Interviewer: The target is Novel plant SNARE 13 isoform X3, from Mesangiospermae.

Target sequence: MATSLQMSPQVEQILGEIRDNFRFLANGFQRLDKIKDSNRQSKQLEELKDKMVECKRLIKEFDREIKDEEGKNPPEVNKQLNDEKQSMVSVTVPRWKGKKVRRTNKSLTSFYK

Starting antibody Fv, with heavy (H:) and light (L:) chains each numbered sequentially: VH: QVQLVQSGSELKKPGASVKVSCKASGYTFTSSFMNWVRQAPGQGLEWMGWIRVSRGKPTYAQGFTGRFVFSLDTSVSTAYLQISSLKAEDTAVYYCARTPSPSSRGSPSKYGMDVWGQGTTVTVSS VL: DIQMTQSPSTLSASVGDRVTITCRASQSVSKKLAWYQQKPGKAPKLLIYKASNLQSGVPSRFSGSGSGTEFTLTISSLQPDDFATYYCQQSRSFPITFGQGTKLEIK

Designer: All structures and binding effects here are a model's predictions, presumably reasonable but not measured.

Interviewer: Is binding better after H:P102N, H:S103I and L:S93E, or not?

Designer: Not. It's predicted to be worse. H:Pro102 rests against target Gln13 and Ile14, whereas asparagine only grazes Glu17. H:Ile103 gains packing on Leu58, and L:Glu93 pairs with Lys72, but the pose shifts and the lost packing may outweigh both. The starting antibody remains the reference.

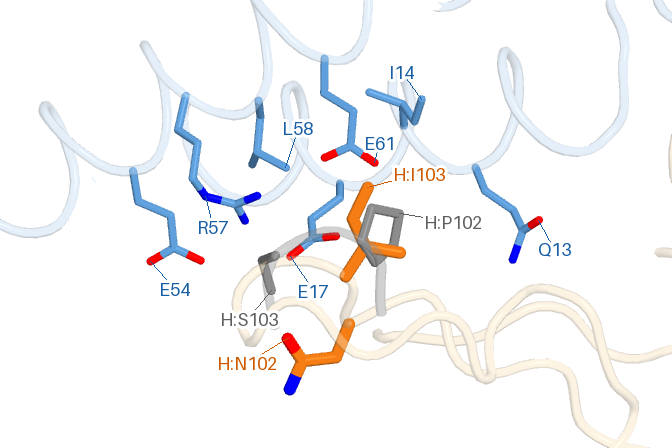
H:P102N and H:S103I near Gln13, Ile14, Glu17 and Leu58, with old side chains gray, new ones orange and target residues blue. Here and below, any dashes link polar atoms that lie close in one sampled model; the text counts only contacts that most of the models share.

Interviewer: Say we engineer in H:R52K and L:S28L. Gain, loss, or no real change?

Designer: No real change is predicted, so neither is kept. H:Arg52 holds the target's Gly16 backbone and Asp20. In a shifted pose, lysine forms a salt bridge with Glu12 instead, perhaps compensating. L:Leu28 finds no lasting contact.

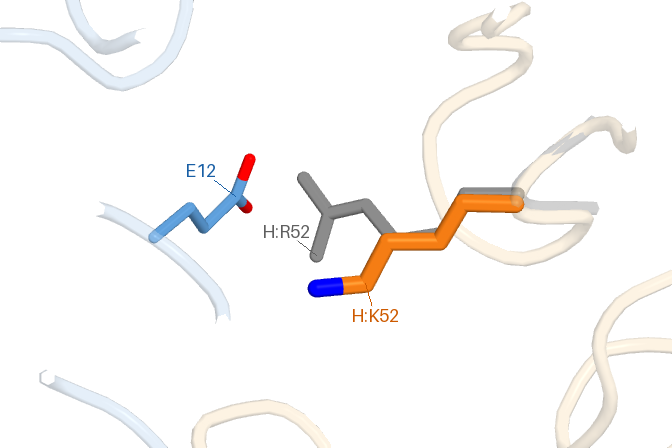
H:R52K near Glu12, with the old binder overlaid on the new pose.

Interviewer: Determine whether binding rises after H:T99R, L:S93D and L:F94Y.

Designer: Yes, it's predicted to rise, making this the reference. H:Thr99 hardly reaches the target, but the longer arginine hydrogen-bonds to Gln10 and Gln13. L:Asp93 adds a salt bridge to Lys72, and L:Tyr94 stays against Pro9 while its hydroxyl allows a bond to Glu12. The pose also moves, so no single swap earns the credit.

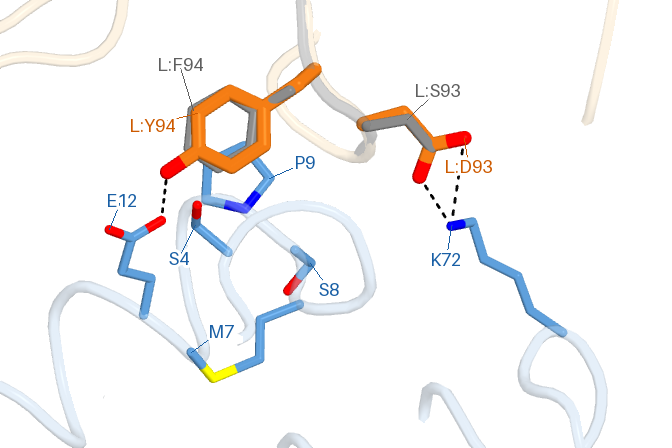
L:F94Y and L:S93D beside Pro9, Glu12 and Lys72.

Interviewer: After H:F33L, H:R52Y and H:S104V, does the antibody bind more or less avidly?

Designer: Far less avidly, the model suggests. H:Tyr52 still bonds to the target backbone at Gly16, but it is uncharged and loses the Asp20 salt bridge, a plausible cost. H:Leu33 preserves packing on Gln13, while H:Val104 gives up a marginal contact.

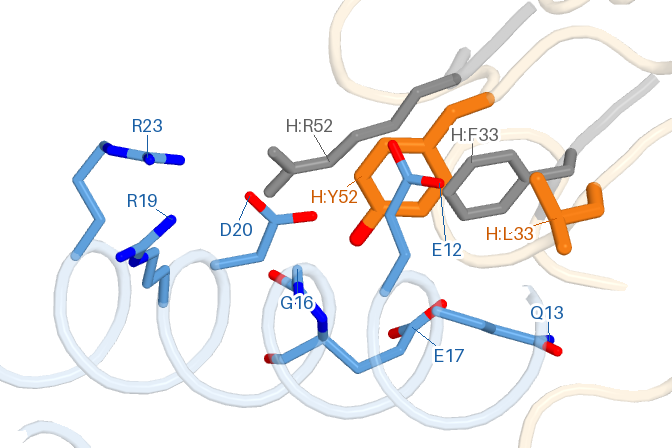
H:R52Y and H:F33L near Gln13, Gly16 and Asp20.

Interviewer: Real talk, are H:R99S and H:S109I bad news?

Designer: Yes, predicted binding suffers. H:Ser99 is too short to keep arginine's bonds to target Gln10 and Gln13, and H:Ile109 lacks the hydroxyl that also held Gln10. These glutamines seem to want polar partners that can reach them.

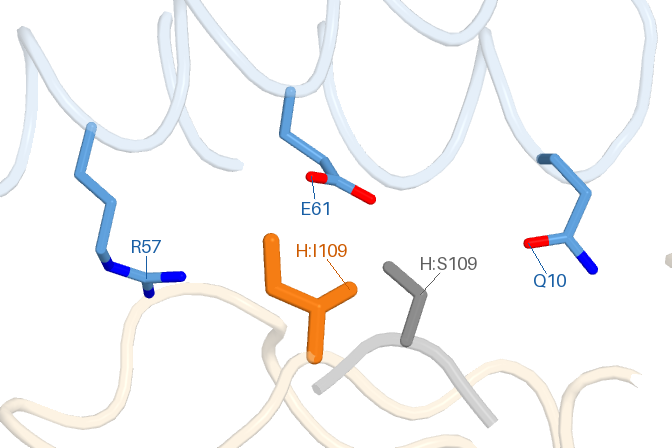
H:S109I near Gln10, Arg57 and Glu61.

Interviewer: Is binding better with H:R52Y, H:S101K and H:Y111Q?

Designer: No, it's computed to be worse. H:Tyr52 hydrogen-bonds to target Asp20 here, though without a charge pairing. H:Lys101 merely leans on Glu17, where serine made a hydrogen bond, and H:Gln111 loses tyrosine's hold on Glu65. Any of these could contribute.

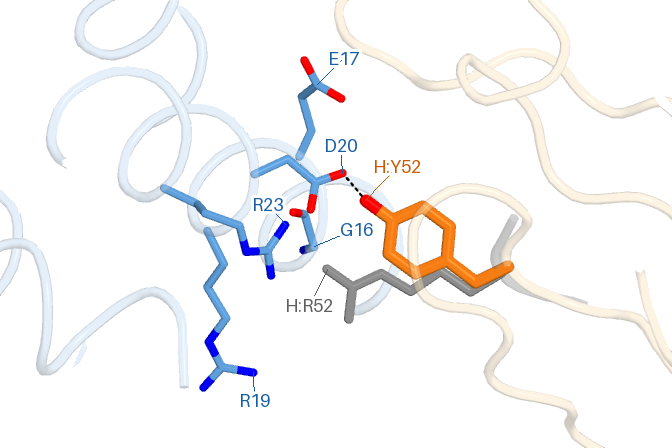
H:R52Y beside Gly16 and Asp20.

Interviewer: Suppose we introduce H:W50M and H:P102N. Gain, loss, or neither?

Designer: A large predicted loss. The broad ring of H:Trp50 lies against target Pro9, and methionine loses that contact. H:Asn102 adds hydrogen bonds to Glu17 but leaves Gln13 and Leu58. Extra polar bonds apparently don't repay the lost nonpolar packing.

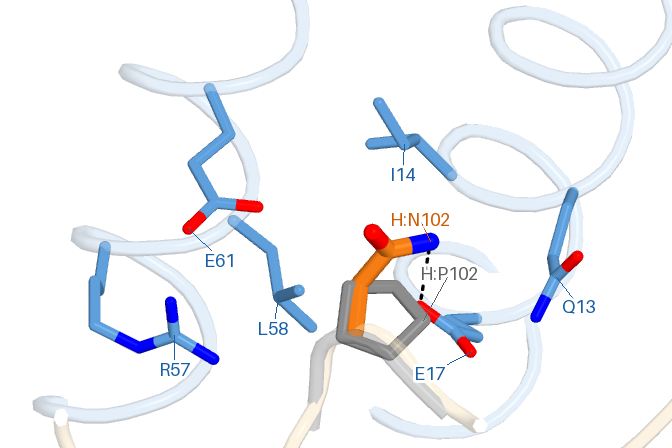
H:P102N among Gln13, Ile14, Glu17 and Leu58.

Interviewer: Determine whether binding rises with H:S32G and H:G106S.

Designer: Yes, it rises in the prediction, and this becomes the reference. Direct contacts don't explain it: H:32 only skims target Glu17 either way, and H:106 has no steady partner. The backbone bond to Arg57 passes from H:Pro102 to H:Ser103, so loop shape may matter.

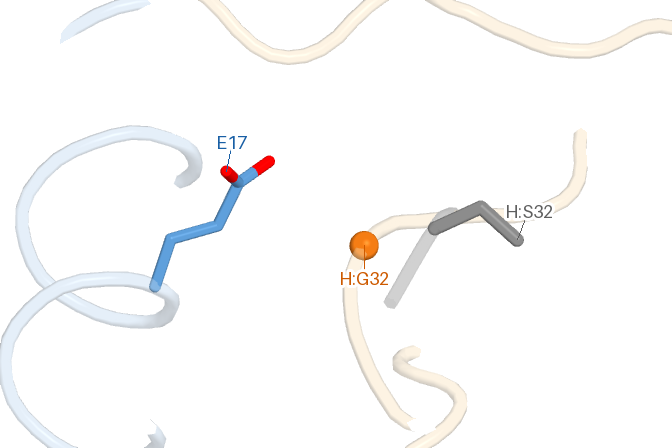
H:S32G near Glu17.

Interviewer: More or less avid after H:S109R and H:Y111P?

Designer: Less avid, by the prediction. H:Arg109 trades serine's hydrogen bonds to target Gln10 and Glu61 for salt bridges with Glu17 and Glu61. But H:Pro111 surrenders tyrosine's packing on Gln10 and its grip on Glu65, which may cost more than the new charges bring.

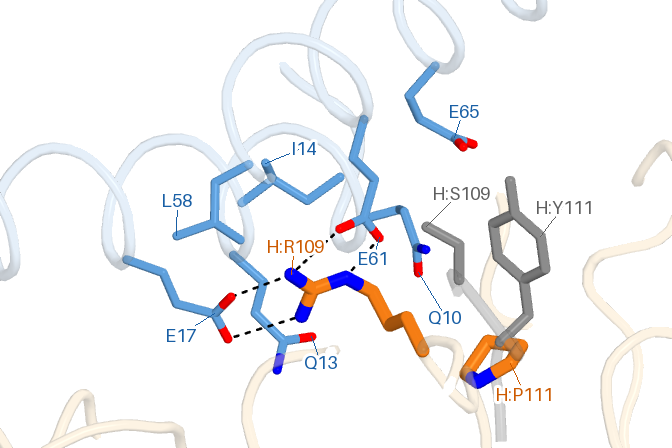
H:S109R and H:Y111P near Gln10, Glu17, Glu61 and Glu65.

Interviewer: Frankly, are H:F33W, H:R55T and H:R99L bad news?

Designer: Yes, predicted binding suffers badly. H:Trp33 extends its packing to target Gly16, and H:Thr55 removes a positive charge near Arg23, both harmless on paper. H:Leu99 still touches Gln13 but cannot hydrogen-bond to it or Gln10 as arginine does, making it my main suspect.

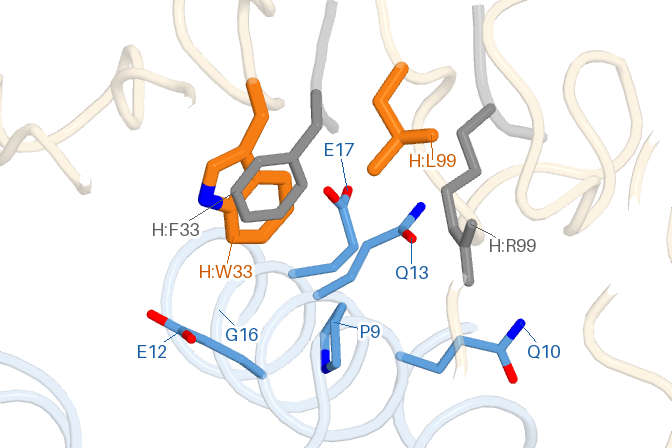
H:F33W and H:R99L around Gln10, Gln13 and Gly16.

Interviewer: Is binding better after H:R52S and L:S91L, or not?

Designer: Not. It's modelled as far worse. The short H:Ser52 loses all of arginine's contacts, including target Gly16 and Asp20. L:Leu91 just brushes Pro9, as serine does, so the heavy-chain swap is the likelier cause.

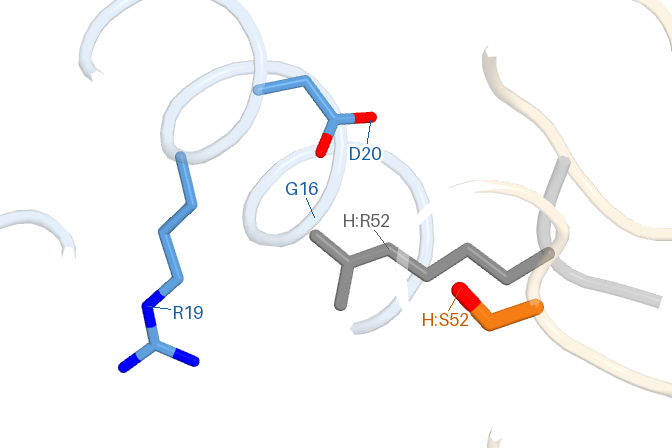
H:R52S near Gly16 and Asp20.

Interviewer: Say we pair H:R52S with L:S30T instead. Gain, loss, or no change?

Designer: A large loss is predicted again. The pose shifts, H:Ser52 bonds to target Gln13, and H:Arg55 takes over Gly16 and Asp20. Yet H:Ser54 lets go of Asp20, and H:Arg99 loses its Gln13 bond. L:Thr30 stays marginal beside Asp68. Borrowing a neighboring arginine seems a poor substitute.

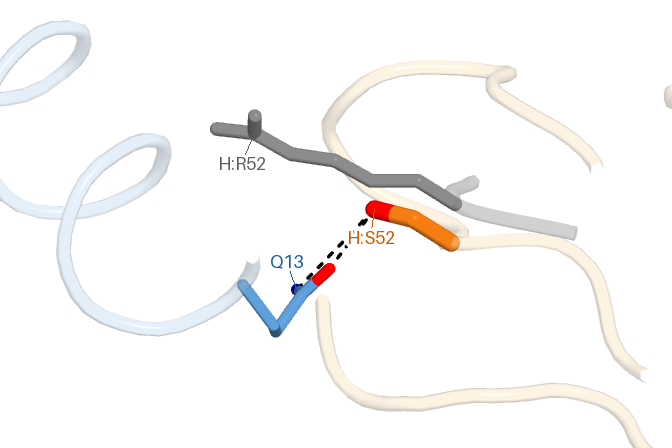
H:R52S near Gln13, with the old binder overlaid on the new pose.

Interviewer: Determine whether binding rises after H:P102L and L:K31N.

Designer: Yes, a rise is predicted, and this is now the reference. H:Pro102 contacts target Ile14 and Leu58; leucine keeps both, adds Gln13 and Glu17, and makes backbone bonds to Glu17 and Arg57. A larger nonpolar side chain probably fills this patch between helices better. L:31 has no steady contact either way, but nearby L:Ser30 gains a bond to Asp68, so both swaps may contribute.

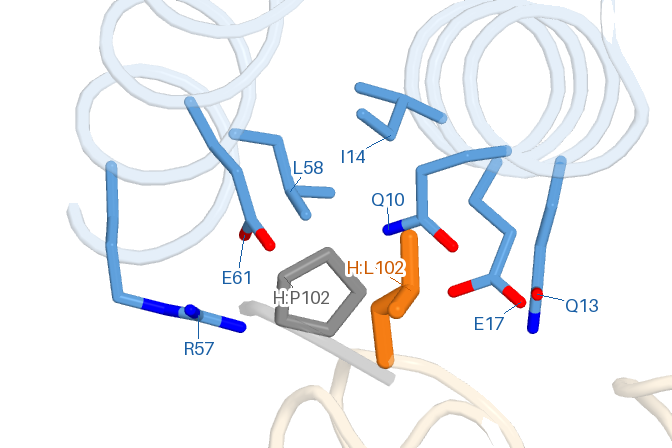
H:P102L among Gln13, Ile14, Glu17, Arg57 and Leu58.

Interviewer: With H:S54H, L:R92K and L:Y94F, does it bind more or less avidly?

Designer: Less avidly, the model indicates. H:His54 touches target Asp20 without serine's hydrogen bond, and L:Phe94 lacks the hydroxyl that holds Glu12. L:Lys92 loses arginine's packing on Lys72, though it also escapes that like charge. The missing hydroxyl bonds plausibly matter.

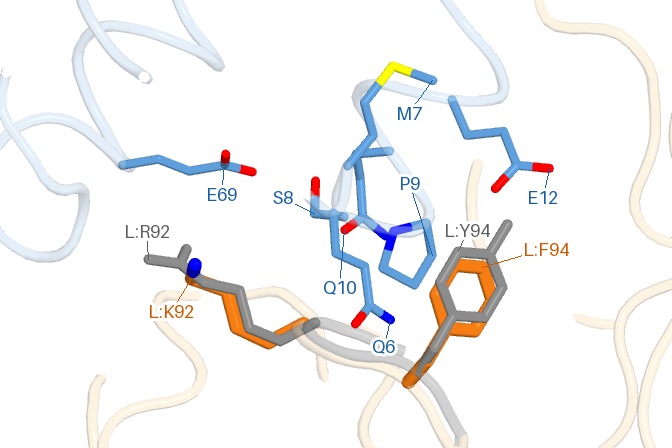
L:Y94F and L:R92K near Pro9, Glu12 and Glu69.

Interviewer: Real talk, are H:L102E and L:S91F bad news?

Designer: Yes, binding is expected to suffer. H:Glu102 keeps the backbone bonds and gains a bond to target Gln10, but it loses Leu58 and puts negative charge near Glu61. Like the asparagine designs, this suggests the spot prefers a nonpolar side chain. L:Phe91 remains on the fringe of Pro9 and Gln10.

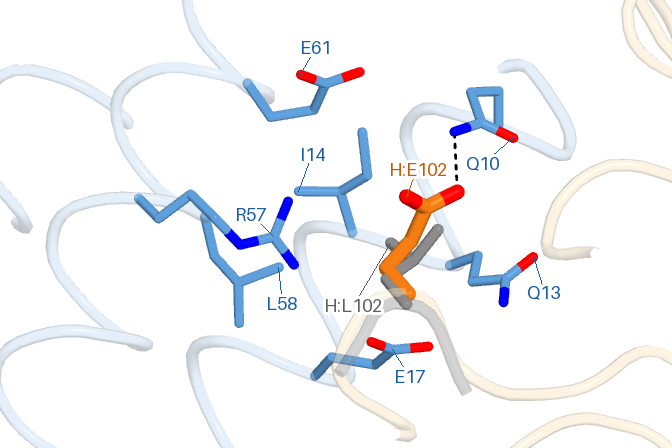
H:L102E near Gln10, Ile14, Leu58 and Glu61.

Interviewer: Is binding better after H:S103R, L:S30I and L:I96L?

Designer: No, it's predicted to be worse. H:Arg103 reaches target Glu17, Asn21 and Leu58, but drops serine's bond to Glu54 and approaches the like-charged Lys51, while H:Leu102 slips off Leu58. L:Ile30 loses the bond to Asp68, and L:Lys32 its salt bridge there. Closer packing of L:Leu96 on Pro9 apparently can't compensate.

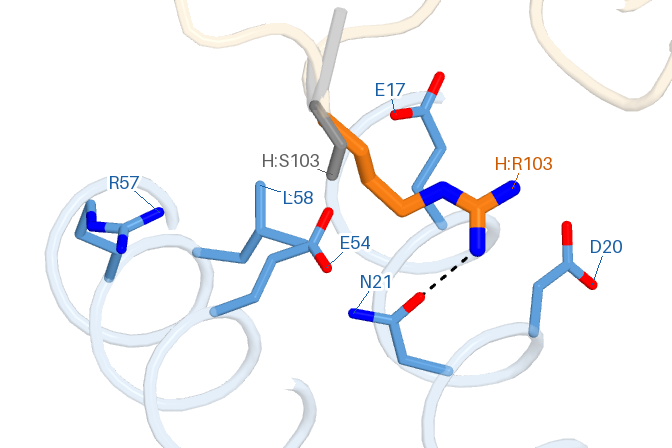
H:S103R near Glu17, Asn21, Glu54 and Leu58.

Interviewer: Which design is best overall?

Designer: The one carrying H:S32G, H:T99R, H:P102L, H:G106S, L:K31N, L:S93D and L:F94Y. Its predicted binding is far better than the starting antibody's, and its interface is confidently modelled.

Final sequence: VH: QVQLVQSGSELKKPGASVKVSCKASGYTFTSGFMNWVRQAPGQGLEWMGWIRVSRGKPTYAQGFTGRFVFSLDTSVSTAYLQISSLKAEDTAVYYCARRPSLSSRSSPSKYGMDVWGQGTTVTVSS VL: DIQMTQSPSTLSASVGDRVTITCRASQSVSNKLAWYQQKPGKAPKLLIYKASNLQSGVPSRFSGSGSGTEFTLTISSLQPDDFATYYCQQSRDYPITFGQGTKLEIK

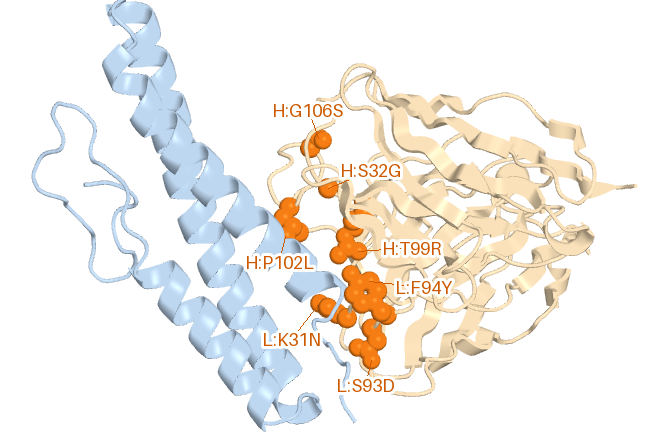
The final complex, with the target pale blue, the binder pale orange and the changed side chains as orange spheres.

Interviewer: What does this target want from a binder?

Designer: The predictions favor nonpolar packing surrounded by well-placed polar groups on a largely acidic helical face. That means leucine at H:102 against target Ile14 and Leu58, and aromatic rings at H:50 and L:94 against Pro9, H:33 against Gln13, and H:111 against Gln10. They favor a long positive side chain at H:52, where arginine meets Asp20, and arginine at H:99 for Gln10 and Gln13.

Around the rim, hydroxyls at H:54, H:101, H:103, H:109, L:30 and L:94 bond to the target's acidic side chains. L:Lys32 pairs with Glu65 and Asp68, and L:Asp93 with Lys72.

Since the swaps come in groups, individual roles are inferred. Still, the predictions argue against polar or acidic side chains at H:102, serine or tyrosine at H:52, losing the arginine at H:99, removing the rings at H:50 or H:111, and trading bonded serines for bulk.